Reshaping a minibinder against a MerR-type protein

An arginine on a short strand stands out at this binding site, offering a partner a positive charge, a long side chain to lean on and a backbone to hydrogen-bond with. It belongs to the target, an HTH merR-type domain-containing protein from Mycobacteriales. All structures and outcomes here are computed predictions, and none has been tested experimentally.

Target sequence: MVEHRGEAGAPASGHGVYGISVAAELSGIPVQSLRLYERYGLLTPARSQGGTRRYSADDLARLRRISGLVEAGVNLAGIARILDLEDDNETLAAANTDLRSTNRTLREAAKAAKPAESRDGQGTRR

Starting binder, 81 residues: SIEAAFRRLAAGRATPEELDEIVDFLADPGNRAALARAEQRLRDIPRLRRFLKNIRRQLERGGMSPAELRATLRRFQEEMR

Folding the sequences together gives this model.
Amino acid sequence: MVEHRGEAGAPASGHGVYGISVAAELSGIPVQSLRLYERYGLLTPARSQGGTRRYSADDLARLRRISGLVEAGVNLAGIARILDLEDDNETLAAANTDLRSTNRTLREAAKAAKPAESRDGQGTRR
Amino acid sequence: SIEAAFRRLAAGRATPEELDEIVDFLADPGNRAALARAEQRLRDIPRLRRFLKNIRRQLERGGMSPAELRATLRRFQEEMR
């Protein structure tokens, strides 16, 4: 049970705030499984200066995804590959969006660079 | 190069100076795009690539202090031995 639910999400979502026992409670995943998932590289909780694991809200979301794949019967090596591919897909989708936006901006800039040819001045903005 | 330092980290062979270099690189928000590009070039070492992607997410969404980054890098190197 989380005592300060009213501040849920108040820390940045990537900031590590939960110790391993709390993360296990919130995720429903045993502590030894959390250690195993880290060893397989499925997530990387931050470490405090003293070396203590700190899990973020984003880590908890990743743990829920891992649990779903475990329940679907995927072994940990397969889960690692699936998460890798999903992360790559997100990166490529974001890059695609950025390239489309850049192309639109470049086309708009090219149109603006030729206003004298296609517009008799004073037509729109001044 | 920073990519060389990352590769030595994954080999369990980053020196303390290389860990400091990696911390300085990661702690600088101006390097986020360069980090993402380095991740794409590290497809041959999936474990390192996953680690760096997780770190970048944390940095983008909440940050880690340089001390936390160093501790996290050190534990990763120990696991890769």

The binder's fourth helix lies along the target's loop from Gly41 to Pro45 and presents basic side chains to an acidic target helix carrying Asp84, Asp87, Asp88 and Glu90. Its fifth helix meets the strand bearing that arginine, target Arg47. Each candidate is made from the parent sequence, the best design so far, which changes only when a candidate outranks it.

The first candidate changes binder Ala36 to Ile and Arg49 to Tyr. Ala36 has no lasting target contact, while Arg49 forms salt bridges with target Asp84 and Asp88. The pair outperforms the start in silico and becomes the parent sequence. Ile36 rests against target Thr91, Tyr49 hydrogen-bonds to target Asp88, and binder Arg56 gains a hydrogen bond to that same threonine. These contacts may outweigh the lost salt bridges, though neither replacement can be credited separately.

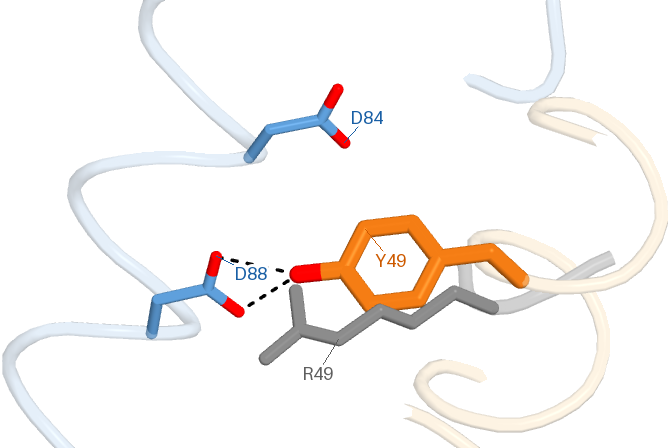
Binder Arg49 to Tyr, with the old side chain in gray, the new one in orange, and target Asp84 and Asp88 in blue. Only one of the repeated predictions is pictured each time, with dashes for its possible hydrogen bonds; the text goes by what most predictions agree on, which may be fewer bonds.

Next come binder Arg47 to His and Gly62 to Asp. The arginine hydrogen-bonds to the backbone of target Arg39, and the loop glycine grazes target Ala12, Gly14 and His15. This candidate ranks far lower. It has no reliable predicted placement on the target, so contacts cannot tell us which replacement is responsible.

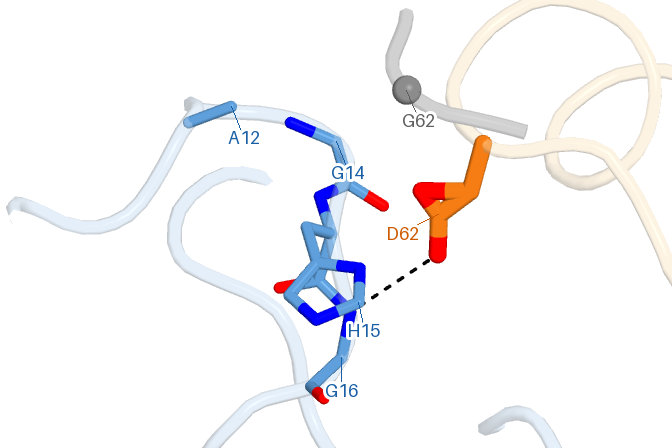
Binder Gly62 to Asp, beside target Ala12, Gly14, His15 and Gly16.

Binder Gln58 to Ile replaces a side chain that hydrogen-bonds to the backbone of target Thr44. The ranking hardly moves, and Gln58 stays. Isoleucine only brushes target Gly14, Thr44 and Ala46, while binder Asn54 gains a hydrogen bond to the backbone of target Gly41. The glutamine's bond seems either dispensable or compensated.

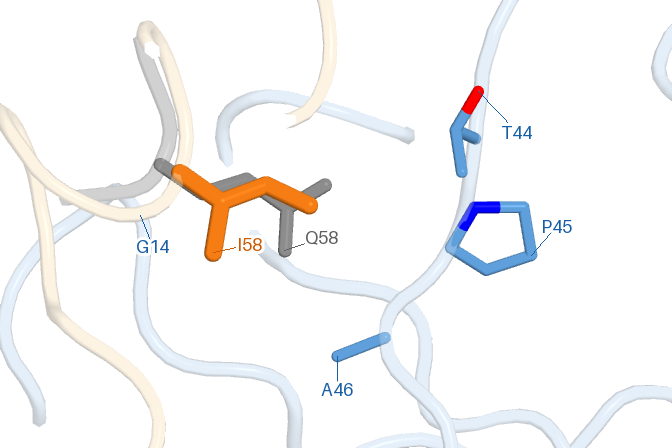
Binder Gln58 to Ile, with target Gly14, Thr44, Pro45 and Ala46.

In the binder's fifth helix, Ala67 to Leu is paired with Glu79 to Lys. Ala67 sits against target Gln49, and Glu79 makes a salt bridge with target Arg47 while lying near target Glu38. Together they are expected to hurt badly, and no dependable complex emerges. Leucine might crowd a close contact, or lysine might repel the target's arginine, but the effects cannot be separated.

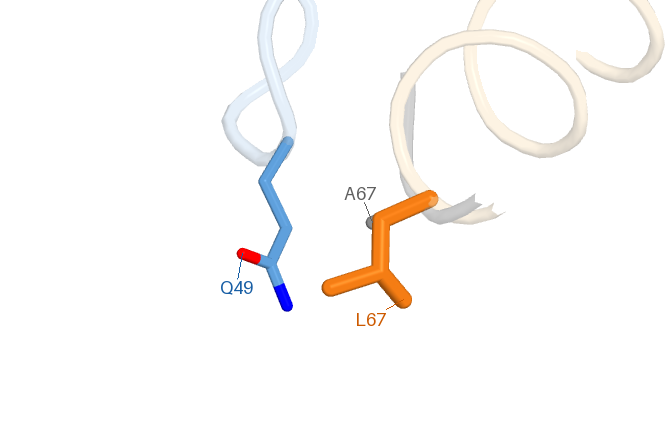
Binder Ala67 to Leu near target Gln49, overlaid on the pose of the parent sequence.

Binder Arg75 to Ala shortens a residue that lies against target Arg47, positive charge beside positive charge. The candidate ranks far higher and is adopted as the parent sequence. Alanine still touches the target's arginine, so the likely benefit is contact without repulsion. Elsewhere, binder Asn54 gains the backbone hydrogen bond to target Gly41, and binder Glu79 loses its salt bridge. Relieving a charge conflict can evidently matter more than keeping every charge pair.

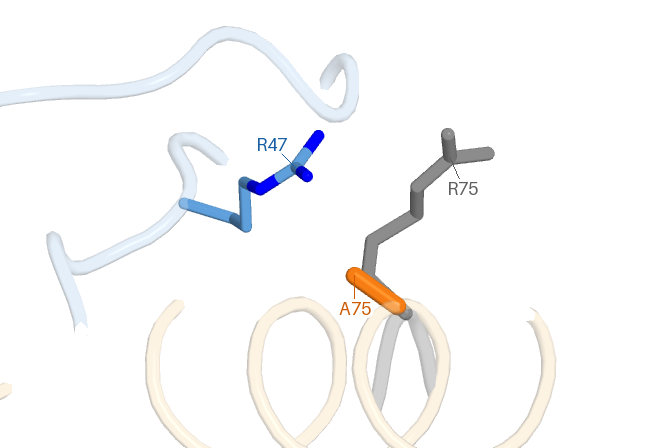
Binder Arg75 to Ala, next to target Arg47.

Another candidate combines binder Arg43 to Tyr with Glu79 to Gln. Arg43 pairs with target Asp88, while Glu79 leans on target Arg39 near the like charge of target Glu38. The result is about level with the parent sequence, and neither replacement is kept. Tyr43 merely skims the aspartate, and Gln79 hydrogen-bonds to the glutamate. A loss and a gain may cancel, or both may be unimportant.

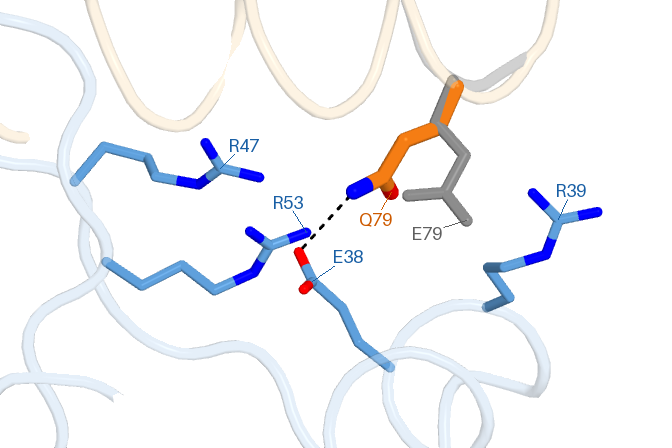
Binder Glu79 to Gln, among target Glu38, Arg39, Arg47 and Arg53.

Binder Asn54 to Trp and Thr72 to Glu both alter small polar residues. Asn54 nestles against target Leu43 and Thr44, hydrogen-bonding to the latter and to the backbone of target Gly41. Thr72 bonds to the backbone of target Arg47. This combination underperforms severely in silico and cannot be placed with confidence. Backbone hydrogen bonds demand precise spacing, which either larger side chain could upset.

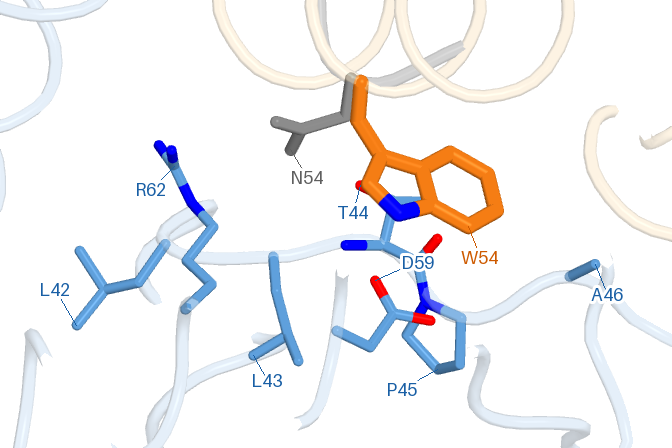
Binder Asn54 to Trp, overlaid on the pose of the parent sequence, near target Leu43, Thr44, Asp59 and Arg62.

Binder Arg50 to Lys keeps the charge of a residue that lies against target Gly41 and Asp84 and forms a salt bridge with the latter. It ranks far lower. Lysine preserves the salt bridge but not the packing, and other contacts disappear, including binder Ile36 with target Thr91 and the hydrogen bond from binder Tyr49 to target Asp88. Arginine's broad, flat guanidinium group probably helps seat the helix in a way that charge alone cannot.

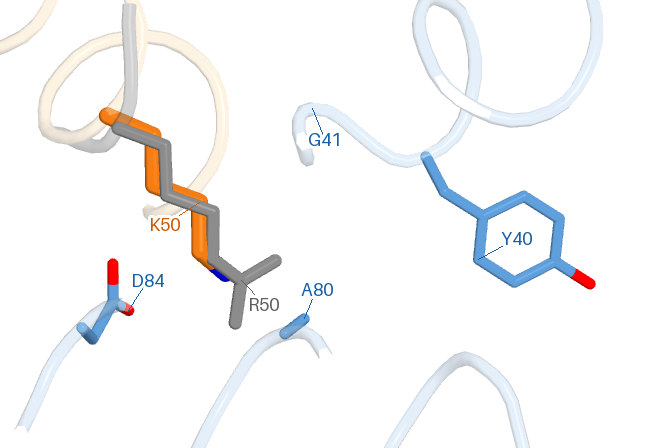
Binder Arg50 to Lys, with target Tyr40, Gly41, Ala80 and Asp84.

Now binder Arg43 to Glu accompanies Arg47 to Ile. The former arginine pairs with target Asp88, and the latter rests on target Arg39 and bonds to its backbone. The candidate underperforms in silico. Glu43 holds no stable contact, and Ile47 only grazes target Arg39, Tyr40 and Gly41. Bringing a negative charge near the acidic helix is a plausible cost, although it is not tested alone.

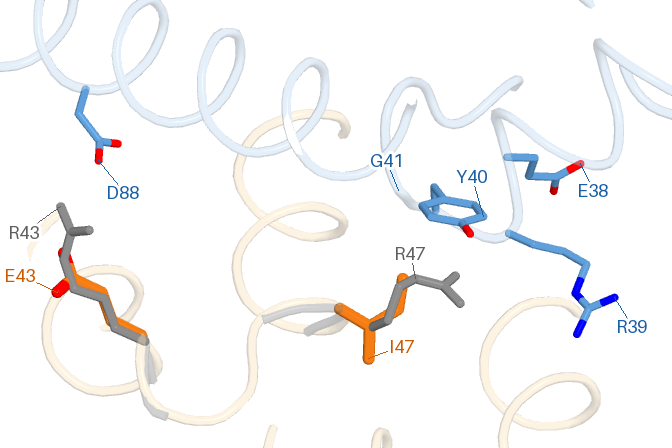
Binder Arg47 to Ile and Arg43 to Glu, with target Glu38 through Gly41 and Asp88.

Binder Arg47 to Pro, on its own, replaces the same partner of target Arg39. It is expected to make little difference, and the parent sequence stands. Proline makes no persistent contact with the target, which suggests that this arginine's contacts are expendable. Suspicion for the earlier losses shifts toward binder Asp62 and Glu43, though histidine and isoleucine need not behave like proline.

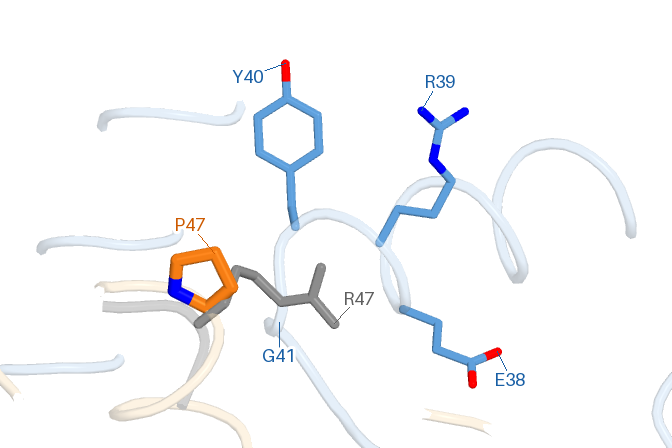
Binder Arg47 to Pro, beside target Glu38, Arg39, Tyr40 and Gly41.

With binder Thr72 to Phe, an aromatic side chain replaces one that hydrogen-bonds to the backbone of target Arg47. The ranking falls steeply, and the binder's position becomes uncertain. Phenylalanine cannot make that bond and is probably too bulky so near the strand. The earlier candidate carrying glutamate here fits the same preference for a small hydrogen-bonding residue.

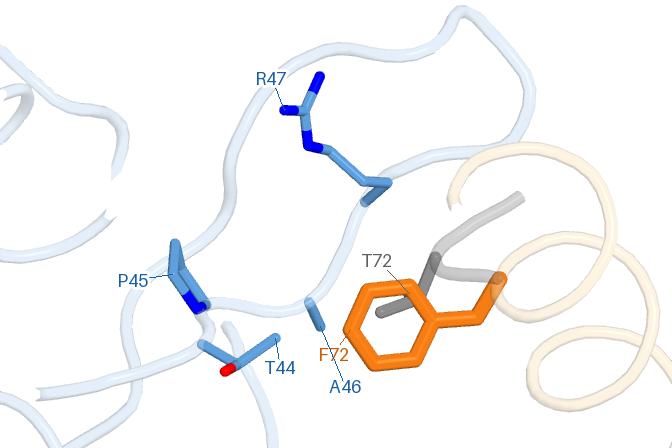
Binder Thr72 to Phe, with target Thr44, Pro45, Ala46 and Arg47.

Binder Gly62 to Ala comes with Arg74 to Glu. The glycine lightly touches target Ala12, Gly14 and His15, and the arginine has no regular target partner. This candidate roughly ties with the parent sequence and is set aside. Ala62 still brushes the target loop and Glu74 stays out of contact, while binder Arg61 trades its backbone bond to target Gly14 for packing against target Asp58. The edge of the interface seems to have room for a methyl group.

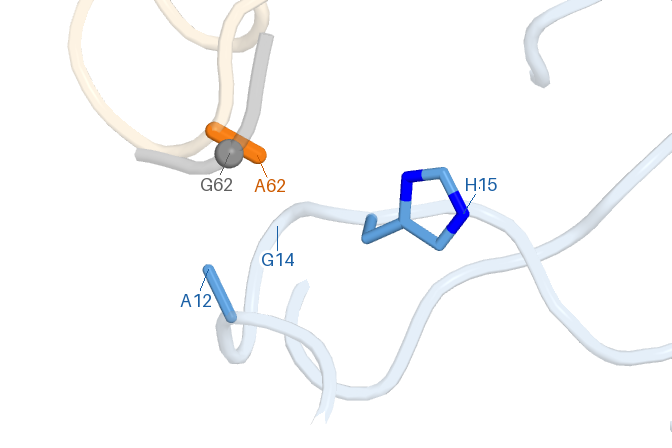
Binder Gly62 to Ala, near target Ala12, Gly14 and His15.

Binder Asn54 to Glu revisits the amide that engages target Gly41, Leu43 and Thr44. This replacement is expected to hurt greatly. Glutamate still touches the threonine and gains a salt bridge with target Arg62, but it loses the hydrogen bonds and approaches target Asp59 and Asp87. A carboxylate cannot donate a hydrogen bond as an amide does, and the new charge pair probably fails to offset that loss and the nearby acids.

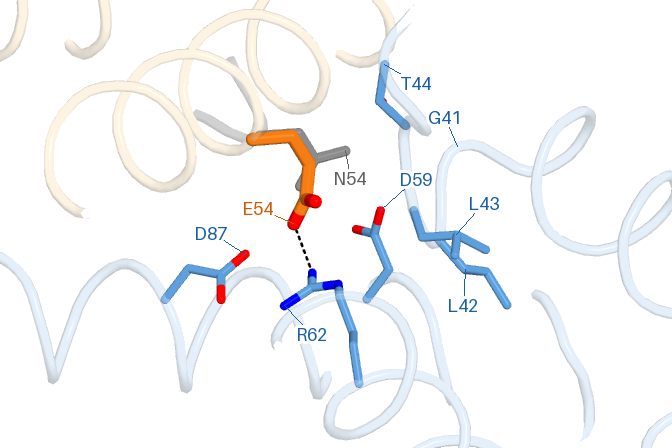
Binder Asn54 to Glu, among target Gly41, Thr44, Asp59, Arg62 and Asp87.

The next pair is binder Ile36 to Phe and Arg57 to Glu. Ile36 contacts target Thr91, while Arg57 forms a salt bridge with target Glu90 despite lying near target Arg62. The candidate ranks far below the parent sequence. Phe36 keeps the threonine contact, but Glu57 disengages, and binder Arg61 loses its backbone bond to target Gly14. Reversing a charge beside the acidic helix is the likelier cause, though phenylalanine may contribute.

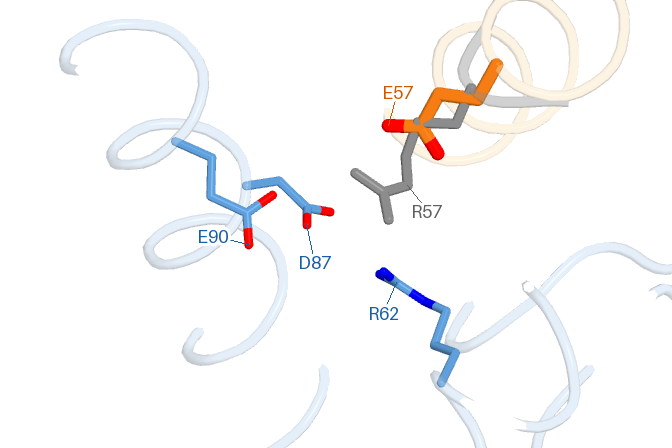
Binder Arg57 to Glu, with target Arg62, Asp87 and Glu90.

Binder Ala5 to Leu is tried together with Gln58 to Ile. Ala5, in the first helix, has no sustained target contact, and Gln58 bonds to the backbone of target Thr44. The pair ranks higher, and both replacements enter the parent sequence. Leu5 stays off the target, and Ile58 only skims it. Binder Arg47 gains contact with target Tyr40 and binder Glu68 with target Ser48, while binder Ala71 leaves target Arg47. These shifts do not clearly explain the gain. Ile58 alone was neutral in an earlier parent sequence, so Leu5, the combination or the changed background may matter.

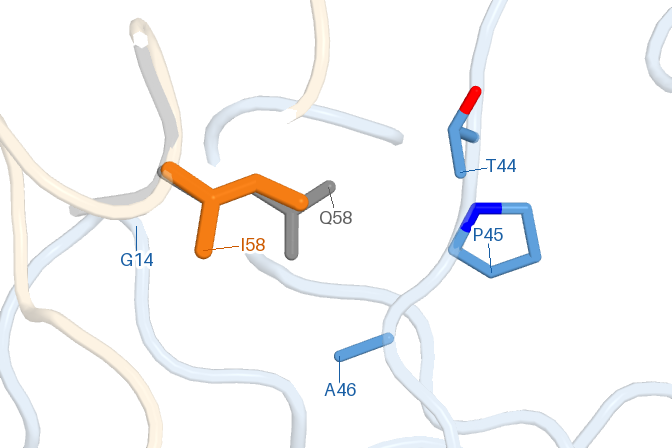
Binder Gln58 to Ile, beside target Gly14, Thr44, Pro45 and Ala46.

Binder Arg57 to Met is coupled with Glu68 to Lys. Arg57 now pairs with target Asp87 and Glu90, and Glu68 rests on target Ser48. In silico, the candidate underperforms by a wide margin. Methionine finds no lasting partner, Lys68 makes only glancing contacts, and binder Ile36 slips off target Thr91. Both candidates lacking Arg57 fare poorly, which suggests that its salt bridges matter, although each carries a second replacement.

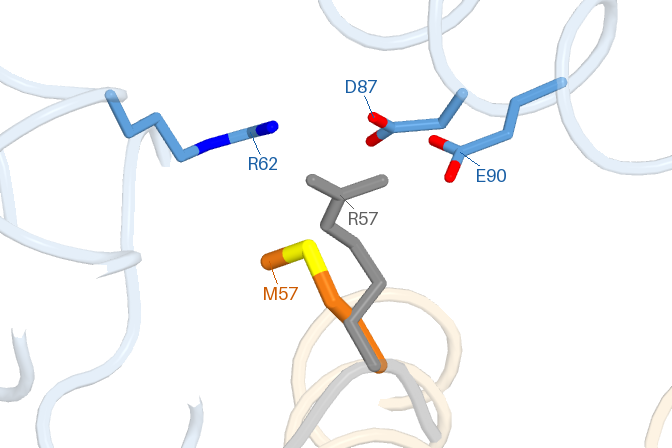
Binder Arg57 to Met, near target Arg62, Asp87 and Glu90.

Binder Arg43 to Tyr returns alongside Arg61 to Asn. Arg43 pairs with target Asp88, while Arg61 has a salt bridge to target Asp58 and a backbone-to-backbone hydrogen bond with target Gly14. The result ranks far lower. Tyr43 scarcely reaches its aspartate, and Asn61 keeps the backbone bond but exchanges the salt bridge for a hydrogen bond. Because Tyr43 was tolerated in another pairing, the lost charge at position 61, or the loss of both charges together, is the likely cause.

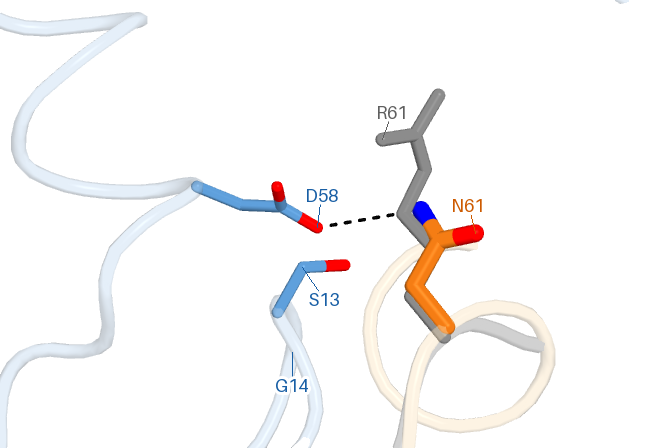
Binder Arg61 to Asn, with target Ser13, Gly14 and Asp58.

The best design overall carries Ala5 to Leu, Ala36 to Ile, Arg49 to Tyr, Gln58 to Ile and Arg75 to Ala. It ranks far higher than the start, and its interface is predicted with confidence.

Final sequence: SIEALFRRLAAGRATPEELDEIVDFLADPGNRAALIRAEQRLRDIPRLYRFLKNIRRILERGGMSPAELRATLRAFQEEMR

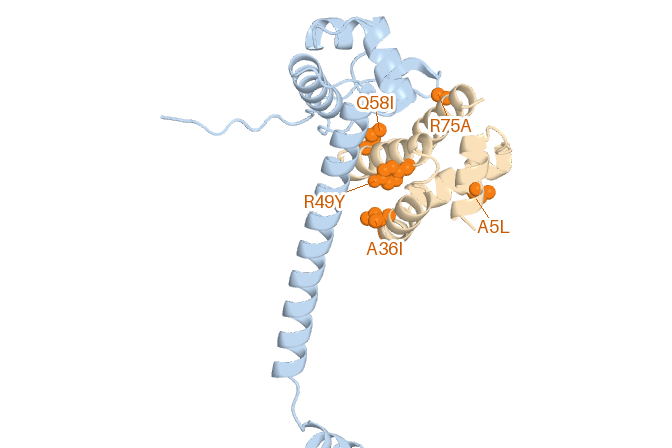
The whole final complex, with the target in pale blue, the binder in pale orange and side chains that differ from the start as orange spheres.

The predictions favor a binder that matches its charge to each part of this target. Facing the target's acids, they favor arginine at binder position 50, where even lysine falls short, and probably at 57 and 61. Facing target Arg47, they favor a small, neutral residue at binder position 75, the clearest gain from a single replacement. Along the target's backbone they prefer compact hydrogen-bonding side chains, namely binder Asn54 and Thr72. Binder Ile36 and Tyr49 are favored as a pair along the acidic helix, as are Leu5 and Ile58 for less evident reasons, while binder Arg47 appears replaceable by proline.

The choices predicted to hurt are bulk or negative charge at binder positions 54 and 72, a positive charge beside target Arg47, and probably the removal of basic residues that pair with target Asp58, Asp87 and Glu90.